# Fitting a nanobody to CheX

The target is CheX, a chemotaxis protein from a Methylococcales bacterium. The site combines a helical face with a neighboring strand, whose backbone offers hydrogen bonds.

CheX sequence, possibly a single domain: MSEQLDDSIVRVCDAVMSATTSHFLVSLKIKFLSSSTDFGEINELKLRNLTAVIGMSGPVSALVAFSFDLALADHLLAIETEGLDIPADEKDFYRLDMIAETVNIVLGHCTKSLAKLGYPVGLSPPIVLEDAGKLRRPKGAVFSSISHNTSYGVLDVIFITPPDLYGENLSISE

Starting nanobody: QVQLVETGGGLVQPGGSLRLSCTASGFTKRIYVMTWYRQAPGKQRELVAVISSVDGESNYTDSVRGRFTISRDNTKNMVYLQMNSLKPEDTAVYYCNVLGHNSWGQGTQVTVSS

Predicted complex (target, then binder):
């Protein structure tokens, strides 16, 4: 039972990591200078300036969070809006929409890869949080994270899975 | 312990080819996302190629796309980088790694004469 769950979550994590790396490398032209993982026992994780949270359903239920330093998010926005006049009072909304779109694109590629291997997953709409503080580990949940360093700031990719018996809702505190 | 050993570097003329090899050992998990990075003199280390652990899809930076090919042998935890049409700009120390692993091997020097 637990070995089957572990195998499925590893495949999902690897698919998300690969799709993220490929999207940044190919579409965004953003180089990862280094990356590091944390699979240890973390009880809380500090979120960066902008965080998109997406639910995954299917063979494994999981939440995936993409957490961006503000400078990185601003760079992404500049890429998306090059040659466009963005009203200054609307820039914050465009940034949030851009973060959500980026994550939808990455996870869309991820679901295609997983479907080819017989692991079809559904995705929720992303919820984007601004300066949300920190993420506390729910009882029995497992955190896995990877941090990607770029010239523009850090992207964290965080996986939150329910426990083998029962999962608890993600709690966010400030 | 995890060990990463890169081999196959050397001195080559512009337009030449090299094949780099990476032996990875000590990883307890069966499959990992594998990468090649490079570090040119005076520059930060940068990712140049990635290969998916789940479906074998590979991707590259624009500067090497069409010239470099990453591949792997899943049964031996070996990764390769075939480098064709080499340019002086490709001169760097090349490192393989598991994506997210925070220790590095010694790397292998690739020098393309100008």
């Amino acid at each position: 039972m637990s070995e089957q769950l572990d195998d499925s979550i590893v495949r999902v994590c690897d698919a998300v990591m690969s799709a993220t790396t490929s999207h940044f490398l190919v579409s965004l032209k953003i180089k990862f200078l280094s990356s590091s993982t944390d699979f240890g026992e973390i009880n809380e994780l500090k979120l960066r300036n902008l965080t998109a949270v997406i639910g995954m359903s299917g063979p494994v239920s999981a939440l995936v969070a993409f957490s961006f330093d503000l400078a990185l998010a601003d760079h992404l926005l500049a890429i998306e809006t090059e040659g466009l006049d963005i009203p200054a009072d609307e820039k914050d909304f465009y940034r949030l929409d851009m973060i959500a779109e980026t994550v939808n694109i990455v996870l869309g590629h991820c679901t295609k890869s997983l479907a080819k291997l017989g692991y079809p997953v559904g995705l929720s709409p992303p919820i984007v949080l601004e300066d949300a503080g920190k993420l506390r580990r729910p009882k029995g949940a497992v955190f896995s994270s990877i941090s990607h360093n770029t010239s523009y700031g850090v992207l964290d990719v965080i996986f939150i899975t329910p426990p083998d018996l029962y999962g608890e809702n993600l709690s966010i505190s400030e | 312990q995890v060990q990463l050993v890169e081999t196959g570097g050397g001195l080559v003329q512009p337009g030449g080819s090299l094949r780099l090899s990476c032996t990875a050992s000590g990883f307890t998990k069966r499959i990992y996302v594998m990468t090649w990075y490079r570090q040119a003199p005076g520059k930060q280390r940068e990712l140049v190629a990635v290969i998916s652990s789940v479906d074998g899809e590979s991707n590259y930076t624009d500067s090497v796309r069409g010239r470099f090919t990453i591949s792997r042998d899943n049964t031996k935890n070996m990764v390769y980088l075939q480098m064709n049409s080499l340019k002086p700009e490709d001169t760097a120390v090349y490192y393989c790694n598991v994506l997210g692993h925070n220790s590095w091997g010694q790397g292998t020097q690739v020098t393309v004469s100008s």

Every structure and binding verdict here comes from computation, with nothing measured. Each step alters the parent sequence, meaning the best design so far. Residues belong to the nanobody unless marked as CheX, and numbering runs sequentially along each chain. CDR1, CDR2 and CDR3 are the nanobody's binding loops.

## CDR1 and CDR3 against the helical face

Q: What does asparagine in place of Tyr32 do in CDR1?

A: It is predicted to stabilize the complex, and it stays. Tyrosine only grazes CheX Asp14, whereas Asn32 makes a backbone hydrogen bond to it. A smaller side chain may let the loop settle closer.

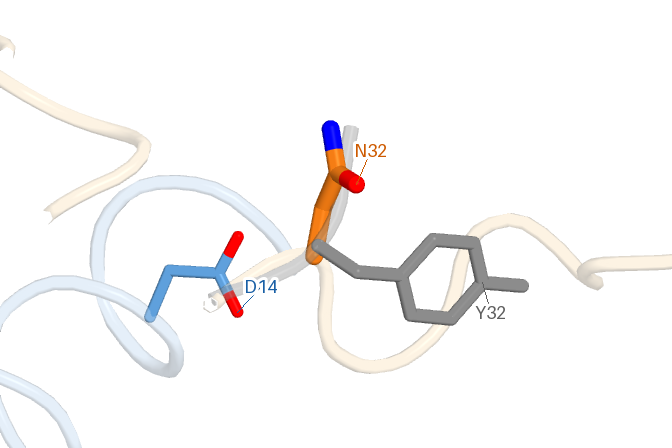
Asparagine replaces Tyr32 beside CheX Asp14, with the old side chain gray, the new one orange and target residues blue. Throughout, dashed lines are the polar contacts of just the one model drawn; the text follows the consensus of the predictions, so the two can differ.

Q: How about isoleucine in place of Leu99 and asparagine in place of His101, in CDR3?

A: Binding becomes more likely, by the model, and both carry forward. Leu99 touches CheX Met17, Thr21, Ile146 and His148, while Ile99 keeps only Met17. Position 101 still brushes CheX Ser35. Gly100 gains a backbone hydrogen bond to that serine, although framework Leu47 loses one to CheX Phe32. Neither substitution can be credited alone.

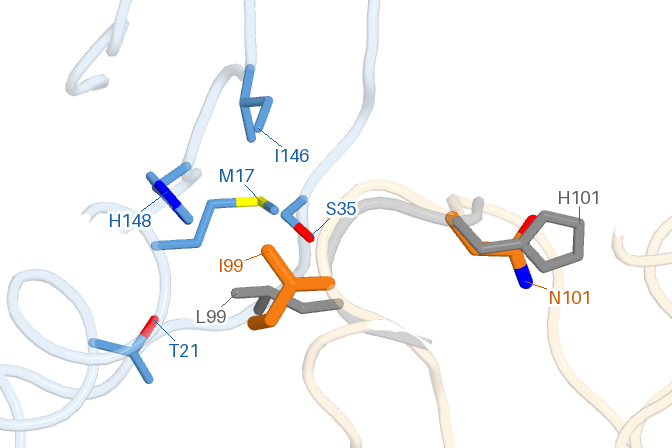
Isoleucine replaces Leu99 and asparagine replaces His101 near CheX Met17, Ser35 and His148.

## Across the three loops

Q: What follows from leucine in place of Val54 in CDR2, with isoleucine for Val98 and glutamine for Gly100 in CDR3?

A: Strong destabilization is predicted, so the parent sequence stands. Val54 nestles among CheX Arg11, Asp14, Ala15 and Leu117, Val98 skims CheX Ser35, and Gly100 bonds to the strand. Larger residues may crowd these spots, but the variant cannot be placed reliably.

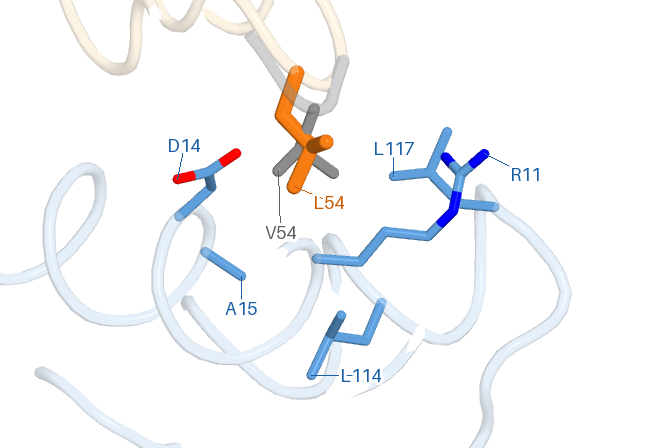
Leucine replaces Val54 near CheX Arg11, Asp14, Ala15 and Leu117.

Q: And arginine in place of Lys29, threonine for Ser53 and threonine for Asn101, one in each loop?

A: The model makes binding far less likely. In the parent sequence, Lys29 forms a salt bridge with CheX Glu174, and Ser53 hydrogen-bonds to CheX Asp14. The chemistry changes little, yet no dependable arrangement emerges, leaving the cause unclear.

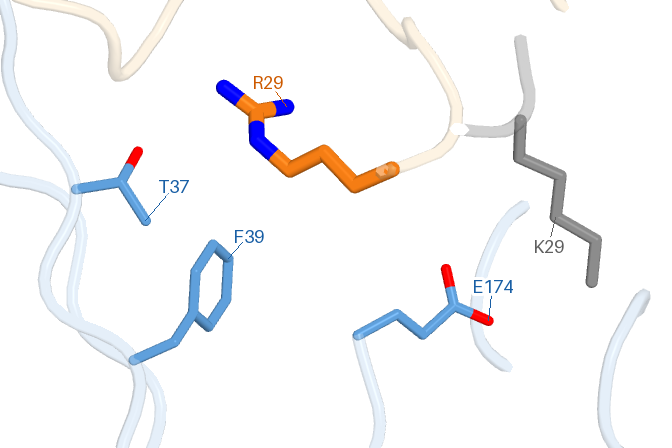
Arginine replaces Lys29, overlaid on the parent's pose near CheX Thr37, Phe39 and Glu174.

Q: What happens with leucine in place of Ser52 in CDR2?

A: The complex is predicted to be much less stable. Serine sits just within reach of CheX Ser18. A bulky nonpolar group may not fit there, though the variant's position is too uncertain to tell.

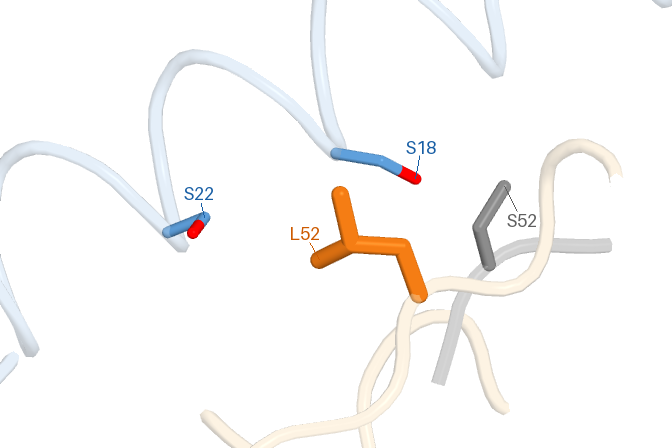
Leucine replaces Ser52 near CheX Ser18 and Ser22.

Q: How does CheX take glutamine in place of Arg30 and tyrosine for Val33 in CDR1, plus serine for Gly100?

A: Binding is far less likely, by the model, which finds no convincing fit. Arg30 lightly touches CheX Val10, and Val33 rests against CheX Asp14 and Ser18. Crowding at 33 or 100 is plausible, but this step cannot separate the effects.

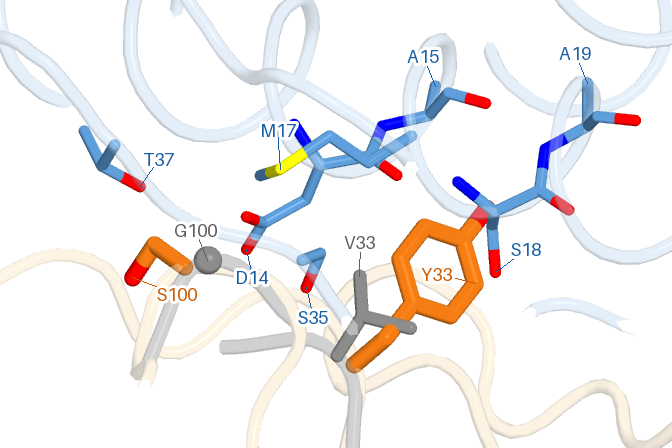
Tyrosine replaces Val33 and serine replaces Gly100, overlaid on the parent's pose near CheX Asp14, Ser18 and Thr37.

## The margins of CDR1

Q: What does lysine in place of Thr28 do?

A: It is predicted to destabilize the complex greatly. Neither residue holds a steady contact with CheX. Gly100 loses its bond to CheX Ser35, but nothing local explains the result.

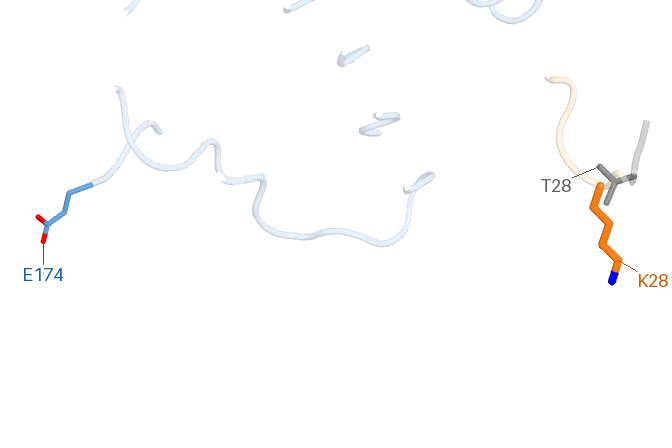
Lysine replaces Thr28, shown with CheX Glu174.

Q: What about lysine in place of Thr28 together with serine for Lys29 and lysine for Met34?

A: This design is more likely to bind, by the model, and all three enter the parent sequence. None touches CheX consistently, and the salt bridge to CheX Glu174 disappears. Elsewhere, Leu47 regains its backbone bond to CheX Phe32, and Ser52 gains a hydrogen bond to CheX Ser18. The benefit seems indirect and belongs to the combination.

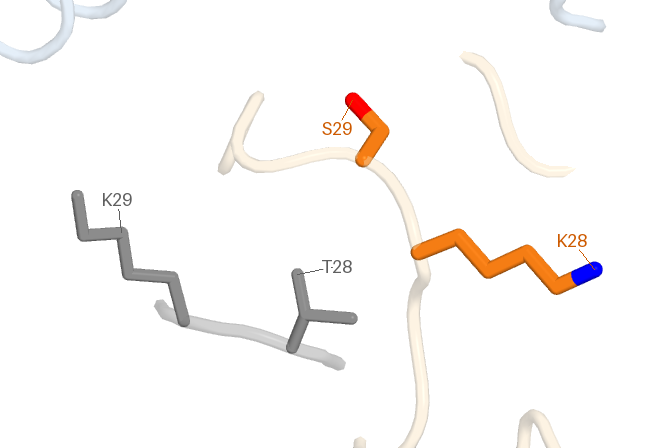
Serine replaces Lys29 and lysine replaces Thr28, with the parent overlaid and no CheX residue close enough to draw.

## CDR3 at the strand, CDR2 at the helix

Q: How does aspartate in place of Gly100 fare?

A: Predicted stability falls sharply. Glycine's backbone hydrogen-bonds to CheX Ser35 and Thr37, whereas aspartate merely leans on the threonine. Having no side chain probably lets glycine adopt the shape and closeness those bonds require.

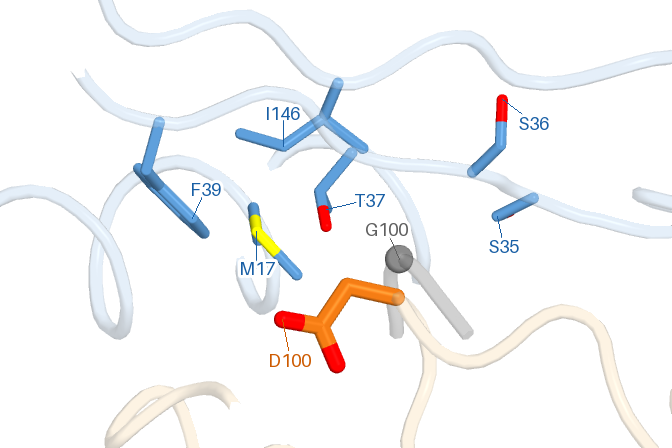
Aspartate replaces Gly100 beside CheX Ser35, Ser36 and Thr37.

Q: And phenylalanine in place of Ser53?

A: The nanobody is less likely to bind, by the model. The ring has no hydroxyl to donate a hydrogen bond to CheX Asp14 and hardly meets it. Neighboring Ser52 also loses its bond to CheX Ser18.

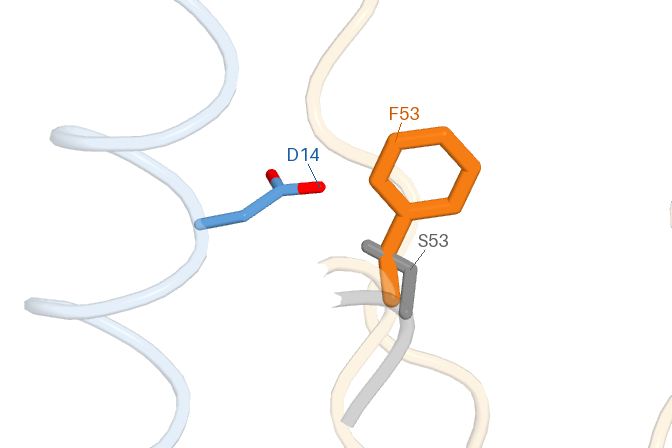
Phenylalanine replaces Ser53 beside CheX Asp14.

Q: What comes of arginine in place of Asn101?

A: A large destabilization is predicted, with no trustworthy placement. Asparagine only brushes CheX Ser35, so lost contacts explain little. A long, charged side chain might disturb Gly100 next door.

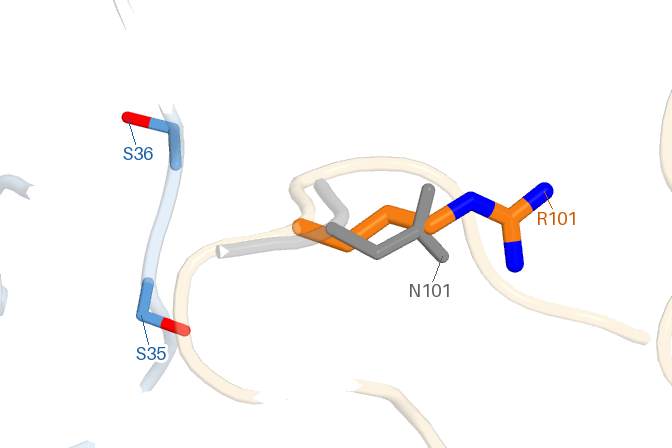
Arginine replaces Asn101, overlaid on the parent's pose near CheX Ser35 and Ser36.

Q: What about leucine in place of Val33, serine for Gly100 and phenylalanine for Asn101?

A: By the model, binding becomes much less likely. The nanobody docks differently: position 33 leaves CheX Asp14, Ser100 trades the strand bonds for contact with CheX Phe93, and Phe101 meets CheX Val128. These new contacts apparently cannot replace the original ones.

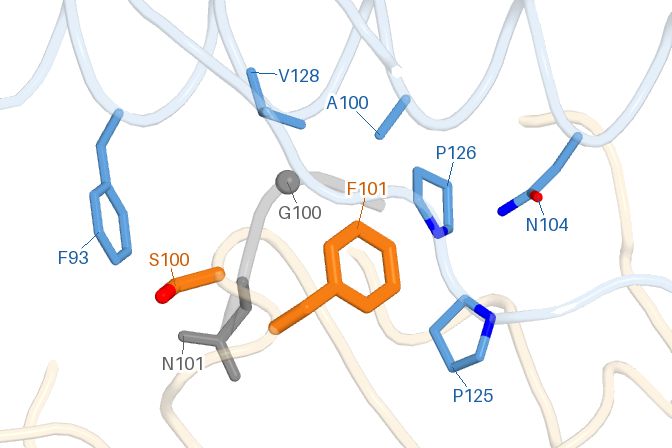
Serine replaces Gly100 and phenylalanine replaces Asn101 near CheX Phe93 and Val128, with the parent overlaid.

Q: What follows from glutamate in place of Asp55, threonine for Gly100 and proline for Asn101?

A: Together they are predicted to destabilize the complex severely, and its geometry is uncertain. In the parent sequence, Asp55 hydrogen-bonds to CheX Ser113. Glutamate could overreach, while threonine and proline could restrict the backbone at the strand.

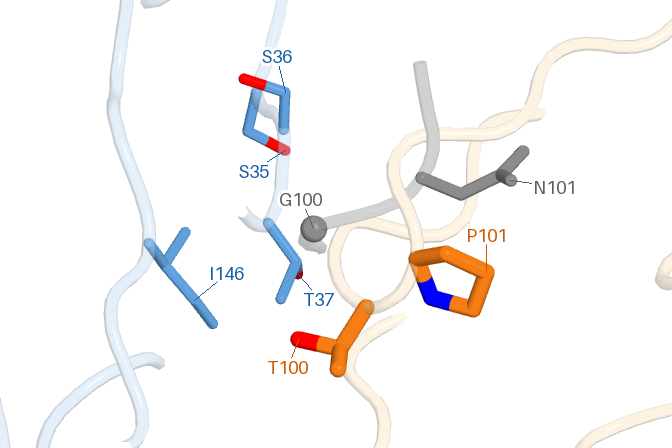
Threonine replaces Gly100 and proline replaces Asn101, overlaid on the parent's pose near CheX Ser35 and Thr37.

## The center of CDR1

Q: What does arginine in place of Ile31 do?

A: It makes modeled binding far less likely. Isoleucine lies against nonpolar CheX Cys13 and Ile146. Arginine instead forms a salt bridge with CheX Asp7 but approaches the like charge of CheX Arg11, and Asn32 loses its backbone bond. The ion pair seems a poor trade for hydrophobic packing.

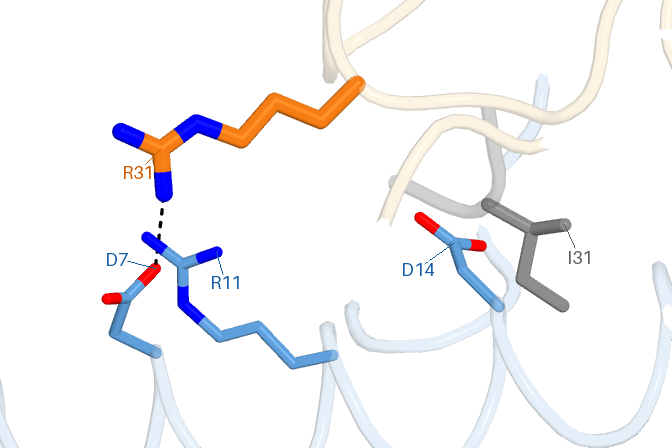
Arginine replaces Ile31 near CheX Asp7, Arg11 and Asp14, with the parent overlaid.

Q: And alanine in place of Val33?

A: The prediction is a much less stable complex, with no clear docking position. Valine presses against CheX Asp14, and alanine may be too small to fill that space.

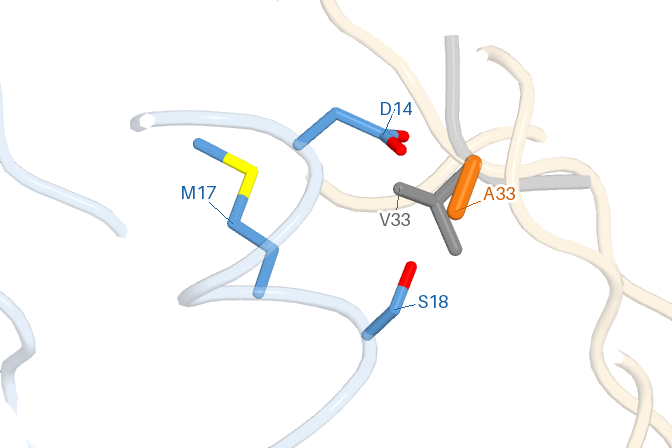
Alanine replaces Val33 near CheX Asp14, Met17 and Ser18.

Q: How about glutamate in place of Arg30, leucine for Asn32 and alanine for Gly100?

A: This variant is far less likely to bind, by the model, and cannot be positioned with confidence. Arg30 pairs with CheX Asp7 and touches CheX Val10, so reversing its charge may cause repulsion. The backbone bonds at 32 and 100 are also at risk, so no single cause stands out.

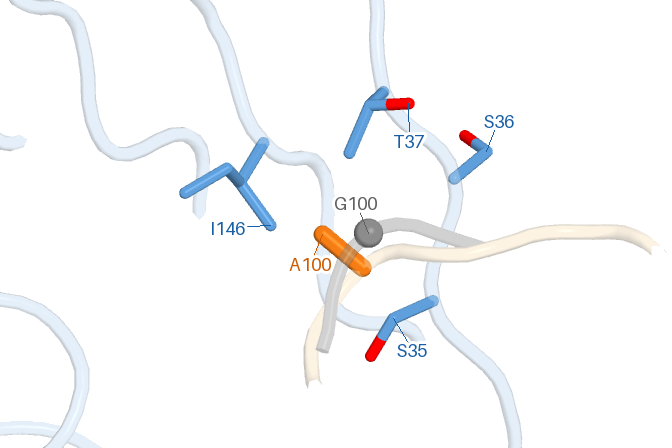
Alanine replaces Gly100 near CheX Ser35, Thr37 and Ile146.

## The whole interface

The best design carries Lys28, Ser29, Asn32, Lys34, Ile99 and Asn101. Its interface is modeled with confidence, and it is predicted to be far more likely to bind than the starting nanobody.

Final sequence: QVQLVETGGGLVQPGGSLRLSCTASGFKSRINVKTWYRQAPGKQRELVAVISSVDGESNYTDSVRGRFTISRDNTKNMVYLQMNSLKPEDTAVYYCNVIGNNSWGQGTQVTVSS

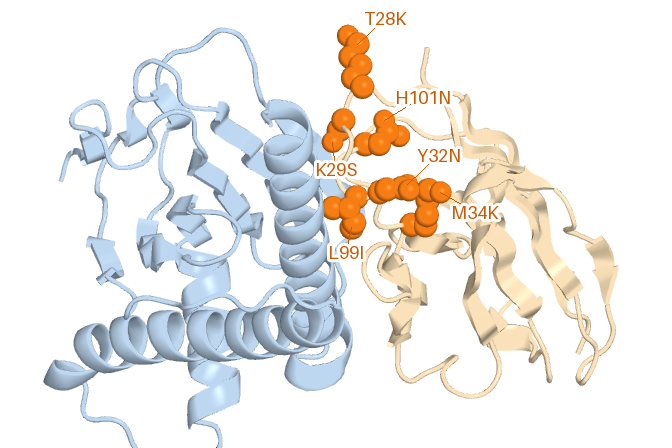
The final complex shows CheX in pale blue, the nanobody in pale orange and the substituted side chains as orange spheres.

Along the helical face, the predictions favor positive Arg30 opposite CheX Asp7, hydrophobic Ile31, and asparagine over tyrosine at 32. Valine suits position 33: variants with smaller or larger residues all fare worse, though only alanine is tested alone. CDR2 favors small hydrogen-bonding serines at 52 and 53, beside compact Val54 and the bond from Asp55.

At the strand, the predictions favor Gly100, flanked by hydrophobic Ile99 and modest, polar Asn101. Every variant lacking that glycine fares far worse, although only aspartate isolates the effect. The unchanged framework adds packing through Tyr37, Leu47 and Trp104, plus salt bridges from Glu46 and Asp62 to CheX Lys31 and Lys29, respectively.

By the model, the things to avoid are a side chain at 100, bulky nonpolar groups at 52 or 53, and arginine at 31 or 101.